A glutamine sits among leucines and tyrosines on a helix of the target, a bacterial LexA repressor DNA-binding domain-containing protein, offering a polar amide on a largely hydrophobic surface. The binder designed against this site is a nanobody of 118 residues.

Target sequence: MKPPYTERQGQFLAYLYQYSLLNGCAPSEADMQQFFQVTPPTVHQMVLTLERRGFIRRVPGQARSITLTVPPESLPSLRRPQDRASKQEI

Starting nanobody: EVQLVESGGGLVQPGGSLTLSCAASGSTSPIFVGAWYRQAPGKKRELVAGIFTGEITYYADSVKGRFTISRDNAKNSVYLQMNSLRAEDTAVYYCAVGLSADLGRLHWGQGTLVTVSS

Here is the predicted structure of the unmutated complex.
């Protein structure tokens, strides 16, 4: 059985979920840059991709507005951000 | 139902150390996230440290390098090692856990007081 998202997309979704659960608000794009150790354009492109595929909703121009639309039980466990498998795609 | 048992709080001098413990009982479900929060008088409760799946940790800037969160899934427990304690660390500390069988919510402890004073 395959999830509808790539492995890297699943890692971003899992982070969004767990961060939101612990903090009561969504992570910023800067939080995601720091956690995944990727550039601002890479994070922004990932956010747009997740929105286009219907995995999140957001308010453009508003920080911390991302909400998940996928069920949390479908999400993978987080891995260390520097795992080589997570670098391959957006 | 699930019950969290917090321990390890107390009075300590500045520069001292404490270990807080939080054990989940009443469930065999694994802890998938764990966290410690604190609330000082007149302040909002703040996230101090979190431990995610895959042993990924988070710390508030005010405690980085001094506090360490850990998890023991065999004991269904979360710990907070607090070193180099300061007066501003004085607060009620709350444990919270997310359980794999109850996704979407945190289960909260009742809190344990830590007082850092000479």
């Amino acid at each position: 059985m395959k999830p509808p998202y790539t492995e890297r997309q699943g890692q971003f979704l899992a982070y969004l979920y767990q961060y939101s659960l612990l903090n009561g608000c969504a992570p910023s794009e800067a939080d995601m840059q720091q956690f995944f150790q990727v550039t601002p354009p890479t994070v922004h492109q990932m956010v747009l991709t997740l929105e286009r595929r219907g995995f999140i909703r957001r308010v453009p121009g508003q920080a911390r507005s991302i909400t998940l639309t996928v069920p949390p039980e479908s999400l993978p466990s987080l891995r260390r951000p520097q795992d080589r498998a997570s670098k391959q795609e957006i | 139902e699930v019950q969290l048992v917090e321990s390890g709080g107390g009075l300590v001098q500045p520069g001292g150390s404490l270990t807080l413990s939080c054990a989940a009982s009443g469930s065999t479900s694994p802890i998938f996230v764990g966290a410690w929060y604190r609330q000082a008088p007149g302040k909002k409760r703040e996230l101090v440290a979190g431990i995610f799946t895959g042993e990924i940790t988070y710390y508030a800037d005010s405690v980085k390098g001094r506090f360490t969160i850990s998890r023991d899934n065999a004991k269904n427990s979360v710990y907070l090692q607090m070193n180099s304690l300061r007066a501003e660390d004085t607060a009620v500390y709350y444990c919270a856990v997310g359980l794999s069988a109850d996704l979407g919510r945190l289960h909260w402890g009742q809190g344990t007081l830590v007082t850092v004073s000479s």

All structures and binding effects here are predictions, and experiments might show otherwise. Residues are numbered sequentially along each chain, without an antibody numbering scheme.

In the starting model, that glutamine, target Gln18, meets binder Val33 in the first complementarity-determining region (CDR1) and Phe52 and Thr53 in CDR2. CDR2 also reaches the target loop from Ser77 to Arg80, while CDR3 lies against target Tyr17, Leu21, Leu22, Pro72 and Glu73. Each round changes the parent sequence, meaning the best nanobody so far, and is judged against it.

## Round 1: position 58

The change p.Tyr58Met is made in CDR2, and the modelled interface improves. The tyrosine has no steady target contact, whereas methionine packs against target Tyr19. Binder Ala35 also gains contact with target Leu22. A flexible hydrophobic chain probably settles against Tyr19 more easily than a rigid ring does. Met58 enters the parent sequence.

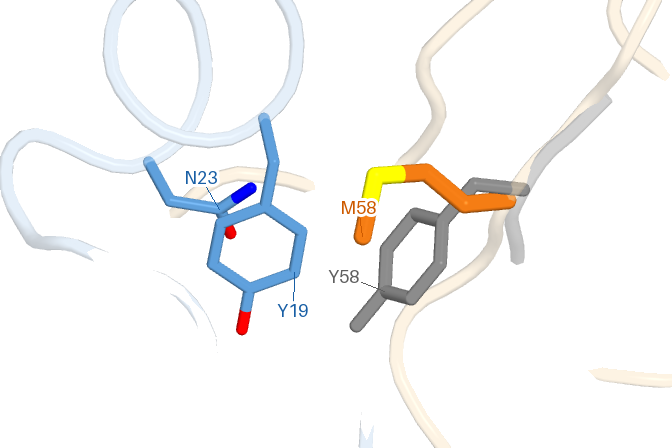
The change p.Tyr58Met beside target Tyr19 and Asn23, with the old side chain in gray, the new one in orange and target residues in blue. Here and below, any dashes link polar atoms that lie close in one sampled model; the text counts only contacts that most of the models share.

## Round 2: positions 50 and 52

With p.Gly50Ile and p.Phe52Tyr together in CDR2, predicted binding is far weaker. In the parent sequence, Gly50 grazes target Leu22, and Phe52 nestles among target Tyr15, Gln18, Leu22 and Leu78. The variant cannot be placed reliably on the target. Added bulk at 50 or a buried hydroxyl at 52 could be responsible, and neither change is kept.

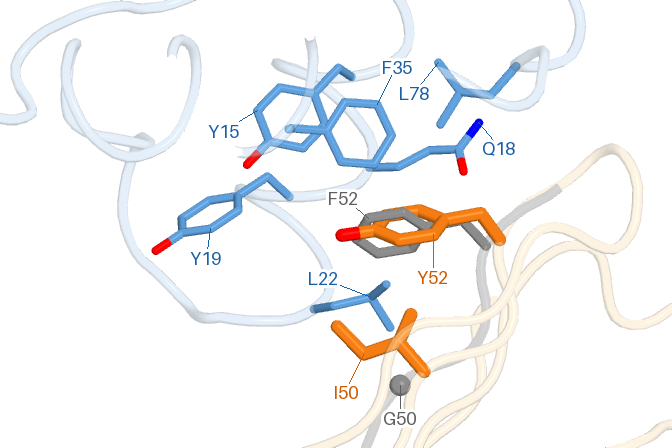
The changes p.Gly50Ile and p.Phe52Tyr, with target Tyr15, Gln18, Tyr19, Leu22, Phe35 and Leu78.

## Round 3: positions 52 and 53

Pairing p.Phe52Gln with p.Thr53Asn has a strongly negative predicted effect. Binder Thr53 ordinarily rests against target Gln18 and Ser77, and it hydrogen-bonds to Gln18 and the backbone of target Leu78. No dependable model of the new complex emerges. The pair plausibly sacrifices both aromatic packing and hydrogen-bond geometry, so the parent sequence stands.

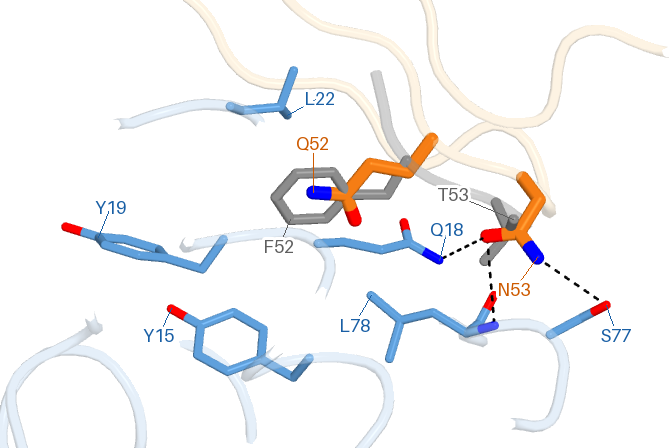
The changes p.Phe52Gln and p.Thr53Asn among target Tyr15, Gln18, Tyr19, Leu22, Ser77 and Leu78.

## Round 4: position 51

After p.Ile51Leu in CDR2, predicted binding is essentially unchanged. Either side chain only brushes target Leu22, which may explain why the two isomers serve about equally well. Binder Ala35 loses its contact with Leu22 at no evident cost. The parent sequence retains Ile51.

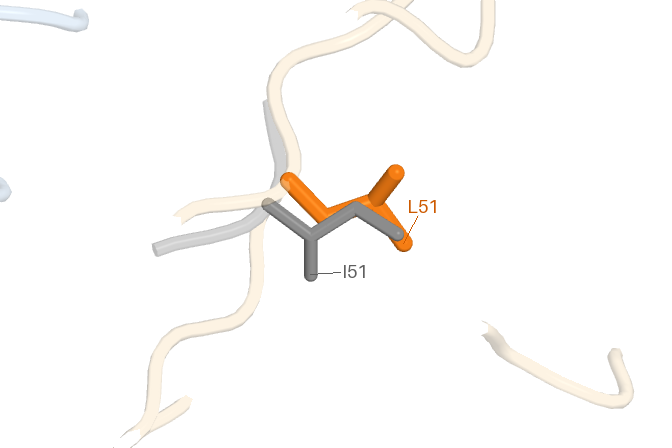
The change p.Ile51Leu, with no target residue near enough to be drawn.

## Round 5: positions 33 and 105

This round combines p.Val33Asn in CDR1 with p.Arg105Val in CDR3, and the modelled interface deteriorates sharply. Val33 packs against target Gln18 and Leu22, while Arg105 scarcely reaches target Leu21. A polar amide in place of the valine is a likely cause, but the variant's position on the target is uncertain and the changes cannot be separated. Both are discarded.

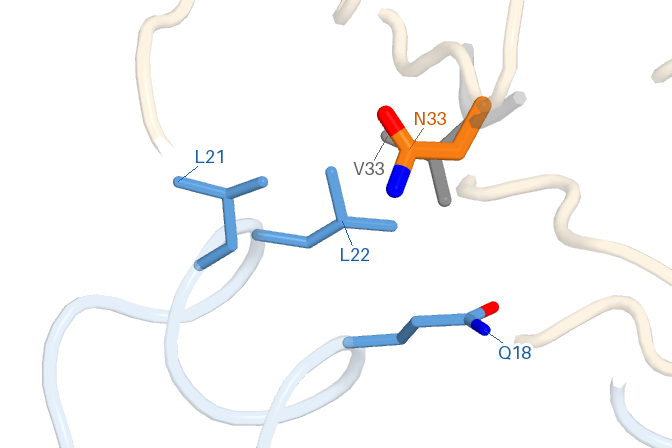
The change p.Val33Asn near target Gln18, Leu21 and Leu22, with the variant laid onto the earlier design's pose.

## Round 6: positions 98 and 104

Two CDR3 glycines are replaced through p.Gly98Ala and p.Gly104Val, with a positive predicted effect. Position 98, previously without a steady contact, now lightly touches target Leu21. Val104 skims target Tyr17, Leu21 and Pro72, and the backbone hydrogen bond to Tyr17 passes from binder position 104 to Leu103. Binder Phe32 gains packing against target Gln18, while binder Leu106 leaves target Leu22.

The new side chains make so little contact that the benefit may come from a less flexible loop. Both changes are carried forward.

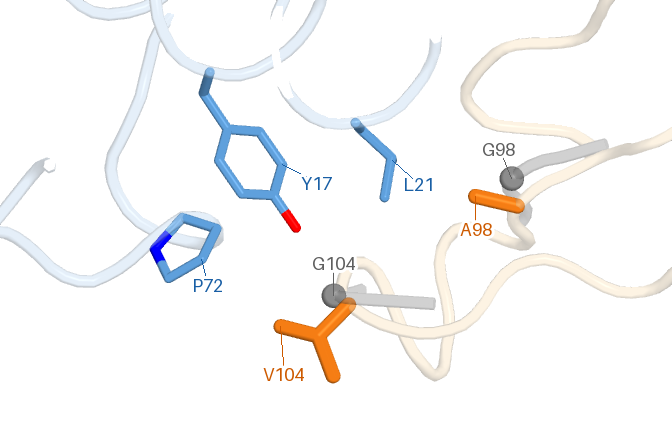
The changes p.Gly98Ala and p.Gly104Val, with target Tyr17, Leu21 and Pro72.

## Round 7: positions 53 and 104

When p.Thr53Ala accompanies p.Val104Tyr, predicted binding is much weaker. Tyr104 packs against target Pro72 and Glu73, a closer fit than the valine's. Ala53, however, lacks the threonine's hydrogen bonds and only grazes target Gln18, Ser77 and Leu78, and binder Ala35 loses target Leu22. The missing polar network probably outweighs any gain in CDR3. Neither change is adopted.

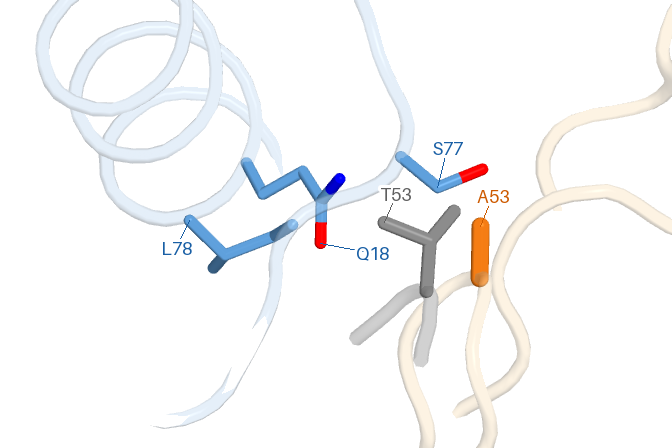
The change p.Thr53Ala beside target Gln18, Ser77 and Leu78.

## Round 8: position 54

The predicted effect of p.Gly54Ile, in CDR2, is strongly negative. Glycine lies just within reach of target Leu78, and isoleucine finds no steady partner. The neighbours suffer too: binder Phe52 loses target Tyr15, and Thr53 loses its hydrogen bonds to target Gln18. Glycine permits backbone angles that a branched residue resists, so it may shape the turn that presents those neighbours. Gly54 stays.

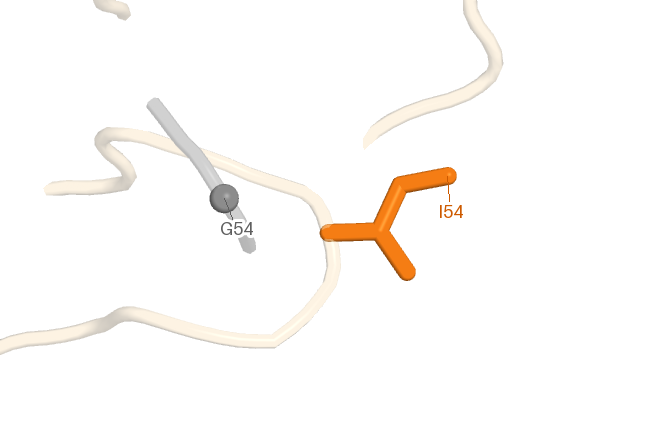
The change p.Gly54Ile, with the old binder laid onto the new pose and no target residue close enough to be drawn.

## Round 9: positions 52 and 56

With p.Phe52Val and p.Ile56Met, the modelled interface deteriorates severely. In the current parent sequence, Phe52 reaches target Tyr19 as well as its earlier partners, and Ile56 lies against target Phe35, Leu78, Arg79 and Arg80. The variant has no trustworthy bound arrangement. Valine may be too small to replace the ring, though the methionine could also contribute. The pair is set aside.

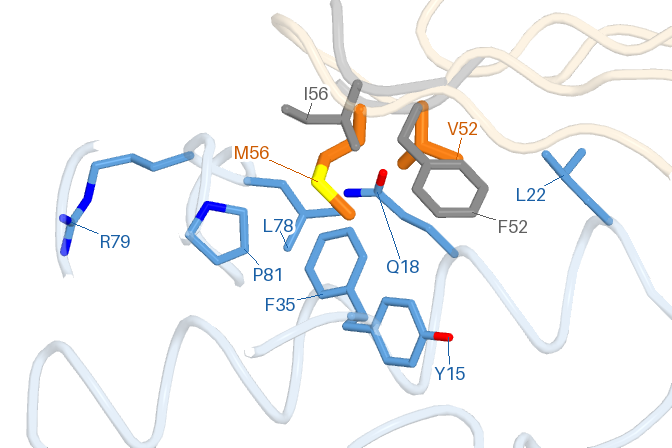
The changes p.Phe52Val and p.Ile56Met, laid onto the earlier design's pose, with target residues including Tyr15, Leu22, Phe35 and Leu78.

## Round 10: position 33

On its own, p.Val33Ser makes predicted binding far weaker. Valine's packing against target Gln18 and Leu22 gives way to marginal contact with those residues and Leu21, and binder Thr53 loses target Ser77. A small polar group seems unable to cover this part of the helix, in keeping with the asparagine variant of round 5. Val33 is retained.

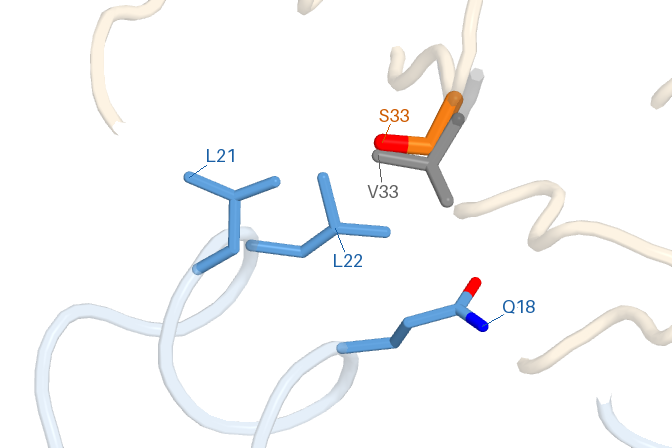
The change p.Val33Ser, with target Gln18, Leu21 and Leu22.

## Round 11: position 32

Next door in CDR1, p.Phe32Ser has a negative predicted effect. The phenyl ring rests on target Tyr17 and Gln18, whereas serine holds no steady contact. Binder Leu47 and Val104 gain packing against target Leu22 and Pro72 respectively, and binder Leu103 loses target Glu73. These adjustments apparently fail to compensate for the ring, and the parent sequence is unchanged.

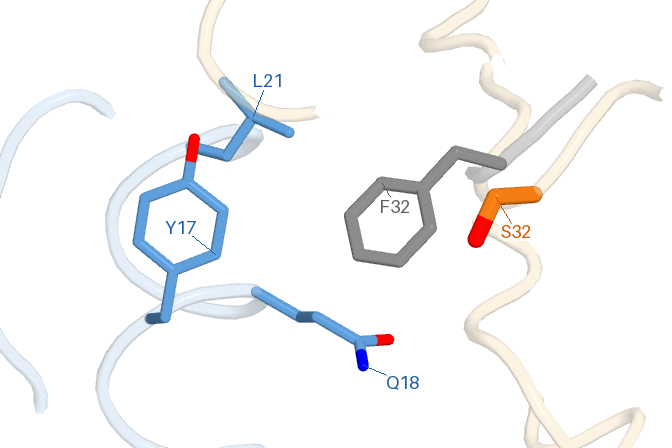
The change p.Phe32Ser near target Tyr17, Gln18 and Leu21.

## Round 12: positions 52 and 53

Leucines enter CDR2 through p.Phe52Leu and p.Thr53Leu, and predicted binding becomes much weaker. The complex is too uncertain for new contacts to be read. The pair removes both the ring lying against the target helix and the hydroxyl beside target Gln18, which suggests that hydrophobicity alone is insufficient here. Neither leucine is kept.

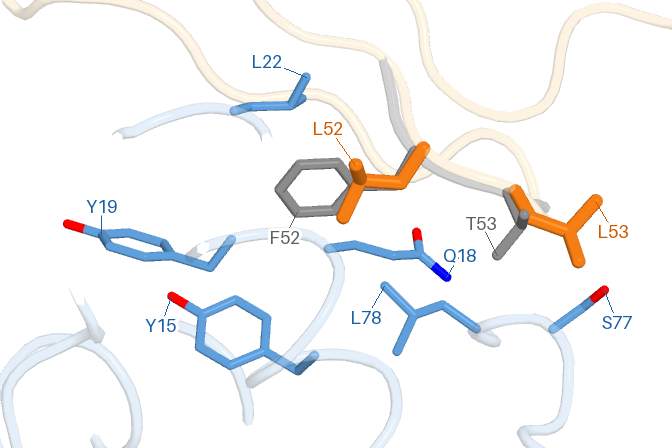
The changes p.Phe52Leu and p.Thr53Leu, laid onto the earlier design's pose, with target Tyr15, Gln18, Tyr19, Leu22, Ser77 and Leu78.

## Round 13: position 103

Following p.Leu103Trp in CDR3, the modelled interface deteriorates. Tryptophan preserves leucine's backbone hydrogen bond to target Tyr17 and its packing against Pro72 and Glu73, and it adds packing against target Tyr17 and Leu75. The contacts therefore do not explain the result, a reminder that touching more of the target need not help. Leu103 remains.

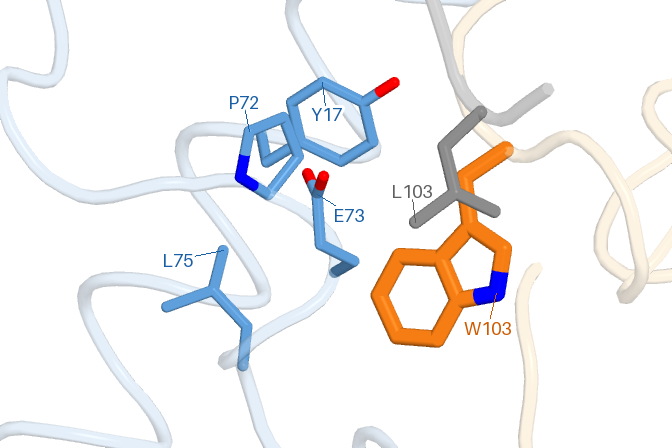
The change p.Leu103Trp among target Tyr17, Pro72, Glu73 and Leu75.

## Round 14: position 32

For p.Phe32Ile, the predicted effect is negative. Like serine, isoleucine fails to maintain the ring's contacts with target Tyr17 and Gln18, although binder Leu106 regains target Leu22. Since polar and aliphatic replacements both fall short, the reach and flat face of phenylalanine probably matter. The parent sequence keeps Phe32.

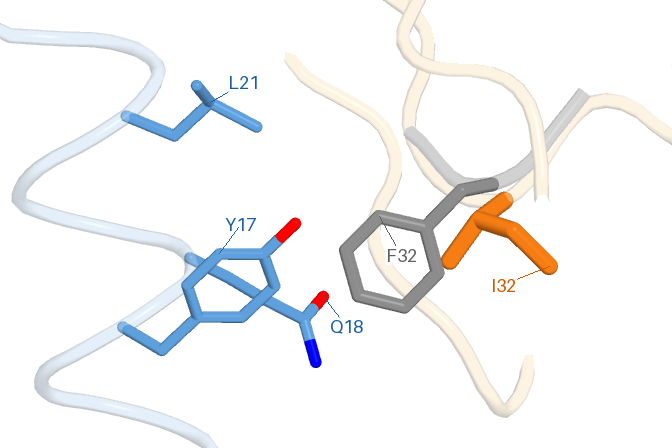
The change p.Phe32Ile beside target Tyr17, Gln18 and Leu21.

## Round 15: positions 55 and 104

With p.Glu55Asp in CDR2 and p.Val104Arg in CDR3, predicted binding is stronger. Either acid at 55 only brushes target Arg80. Where valine makes glancing contacts, Arg104 packs against target Pro72 and forms a salt bridge with Glu73, and binder Leu103 gains packing against target Tyr17. Charge pairing is the likelier explanation, although neither change is tested alone. Both join the parent sequence.

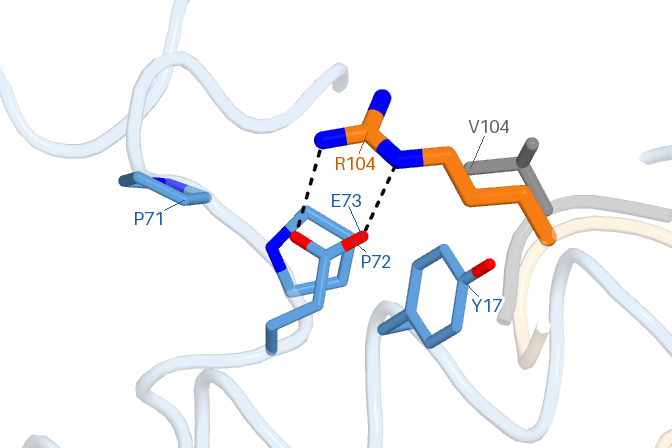
The change p.Val104Arg, with target Tyr17, Pro71, Pro72 and Glu73.

## Round 16: positions 53 and 106

The changes p.Thr53Met and p.Leu106Met are made together, and the modelled interface deteriorates greatly. In CDR3, Met106 lies against target Leu21 as leucine does. Met53 keeps the backbone hydrogen bond to target Gln18 and the contact with Ser77, but loses threonine's other interactions with Gln18 and Leu78. Binder Ala35 and Phe52 also lose target Leu22 and Tyr19 respectively. The absent hydroxyl is the main suspect, and both changes are dropped.

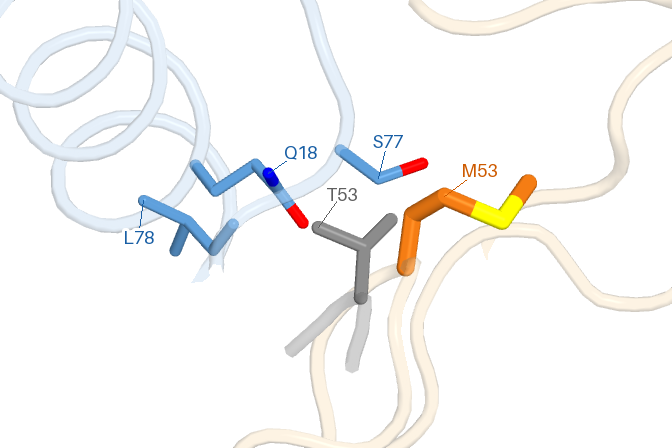
The change p.Thr53Met near target Gln18, Ser77 and Leu78.

## Round 17: position 53

The single change p.Thr53Ile has a strongly negative predicted effect. No reliable placement on the target is found. Isoleucine shares threonine's branching but carries an ethyl group in place of the hydroxyl, so it presumably forfeits the side-chain hydrogen bonds to target Gln18 and Leu78 and may crowd the site. This isolates a sensitivity suggested by every paired change at this position. Thr53 stays.

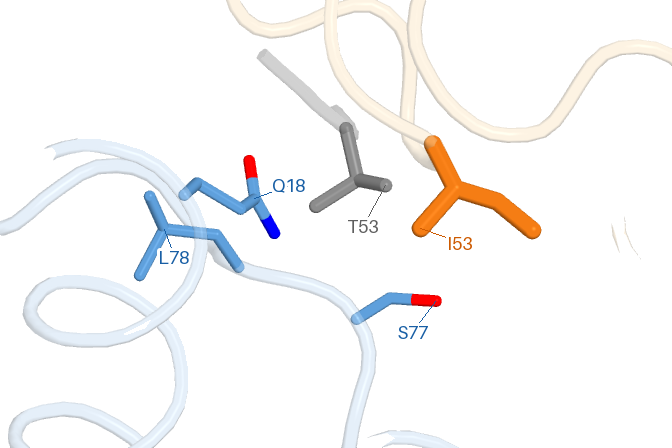
The change p.Thr53Ile, with target Gln18, Ser77 and Leu78.

## The resulting nanobody

The best design is that of round 15, which carries p.Glu55Asp, p.Tyr58Met, p.Gly98Ala and p.Gly104Arg relative to the start. Its predicted binding is far stronger than that of the starting nanobody, and its interface is modelled with confidence.

Final nanobody: EVQLVESGGGLVQPGGSLTLSCAASGSTSPIFVGAWYRQAPGKKRELVAGIFTGDITMYADSVKGRFTISRDNAKNSVYLQMNSLRAEDTAVYYCAVALSADLRRLHWGQGTLVTVSS

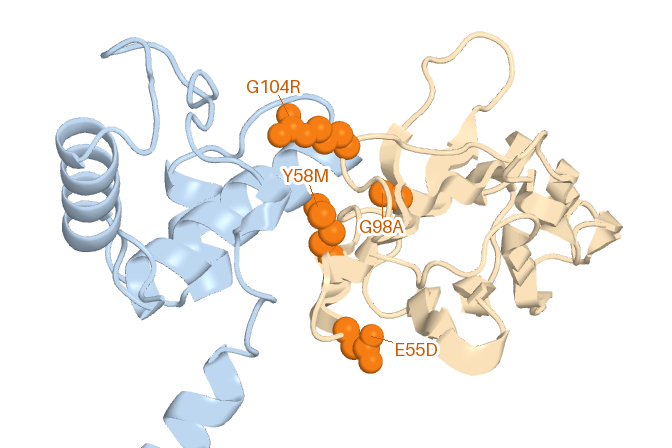
The whole final complex, with the target in pale blue, the binder in pale orange and side chains that differ from the start as orange spheres.

The predictions favor a binder that surrounds target Gln18 with hydrophobic packing while hydrogen-bonding to it. In CDR2, that means threonine at 53 to bridge target Gln18 and the Leu78 backbone, glycine at 54, whose backbone bonds to target Arg80 in the final model, and phenylalanine at 52, although its replacements are tested only in pairs. Binder Ile56 and Met58 extend the packing to target Phe35 and Tyr19 respectively. In CDR1, an aromatic ring at 32 and a compact hydrophobe at 33 cover the helix, while framework Tyr37 bonds to the backbone of target Leu22.

In CDR3, the favored combination is alanine at 98, leucine at 103 and a long, positively charged side chain at 104 facing target Glu73. The predictions argue against polar residues at 33, loss of the ring at 32, tryptophan at 103, a bulky residue at 54 and replacements that remove the hydroxyl at 53.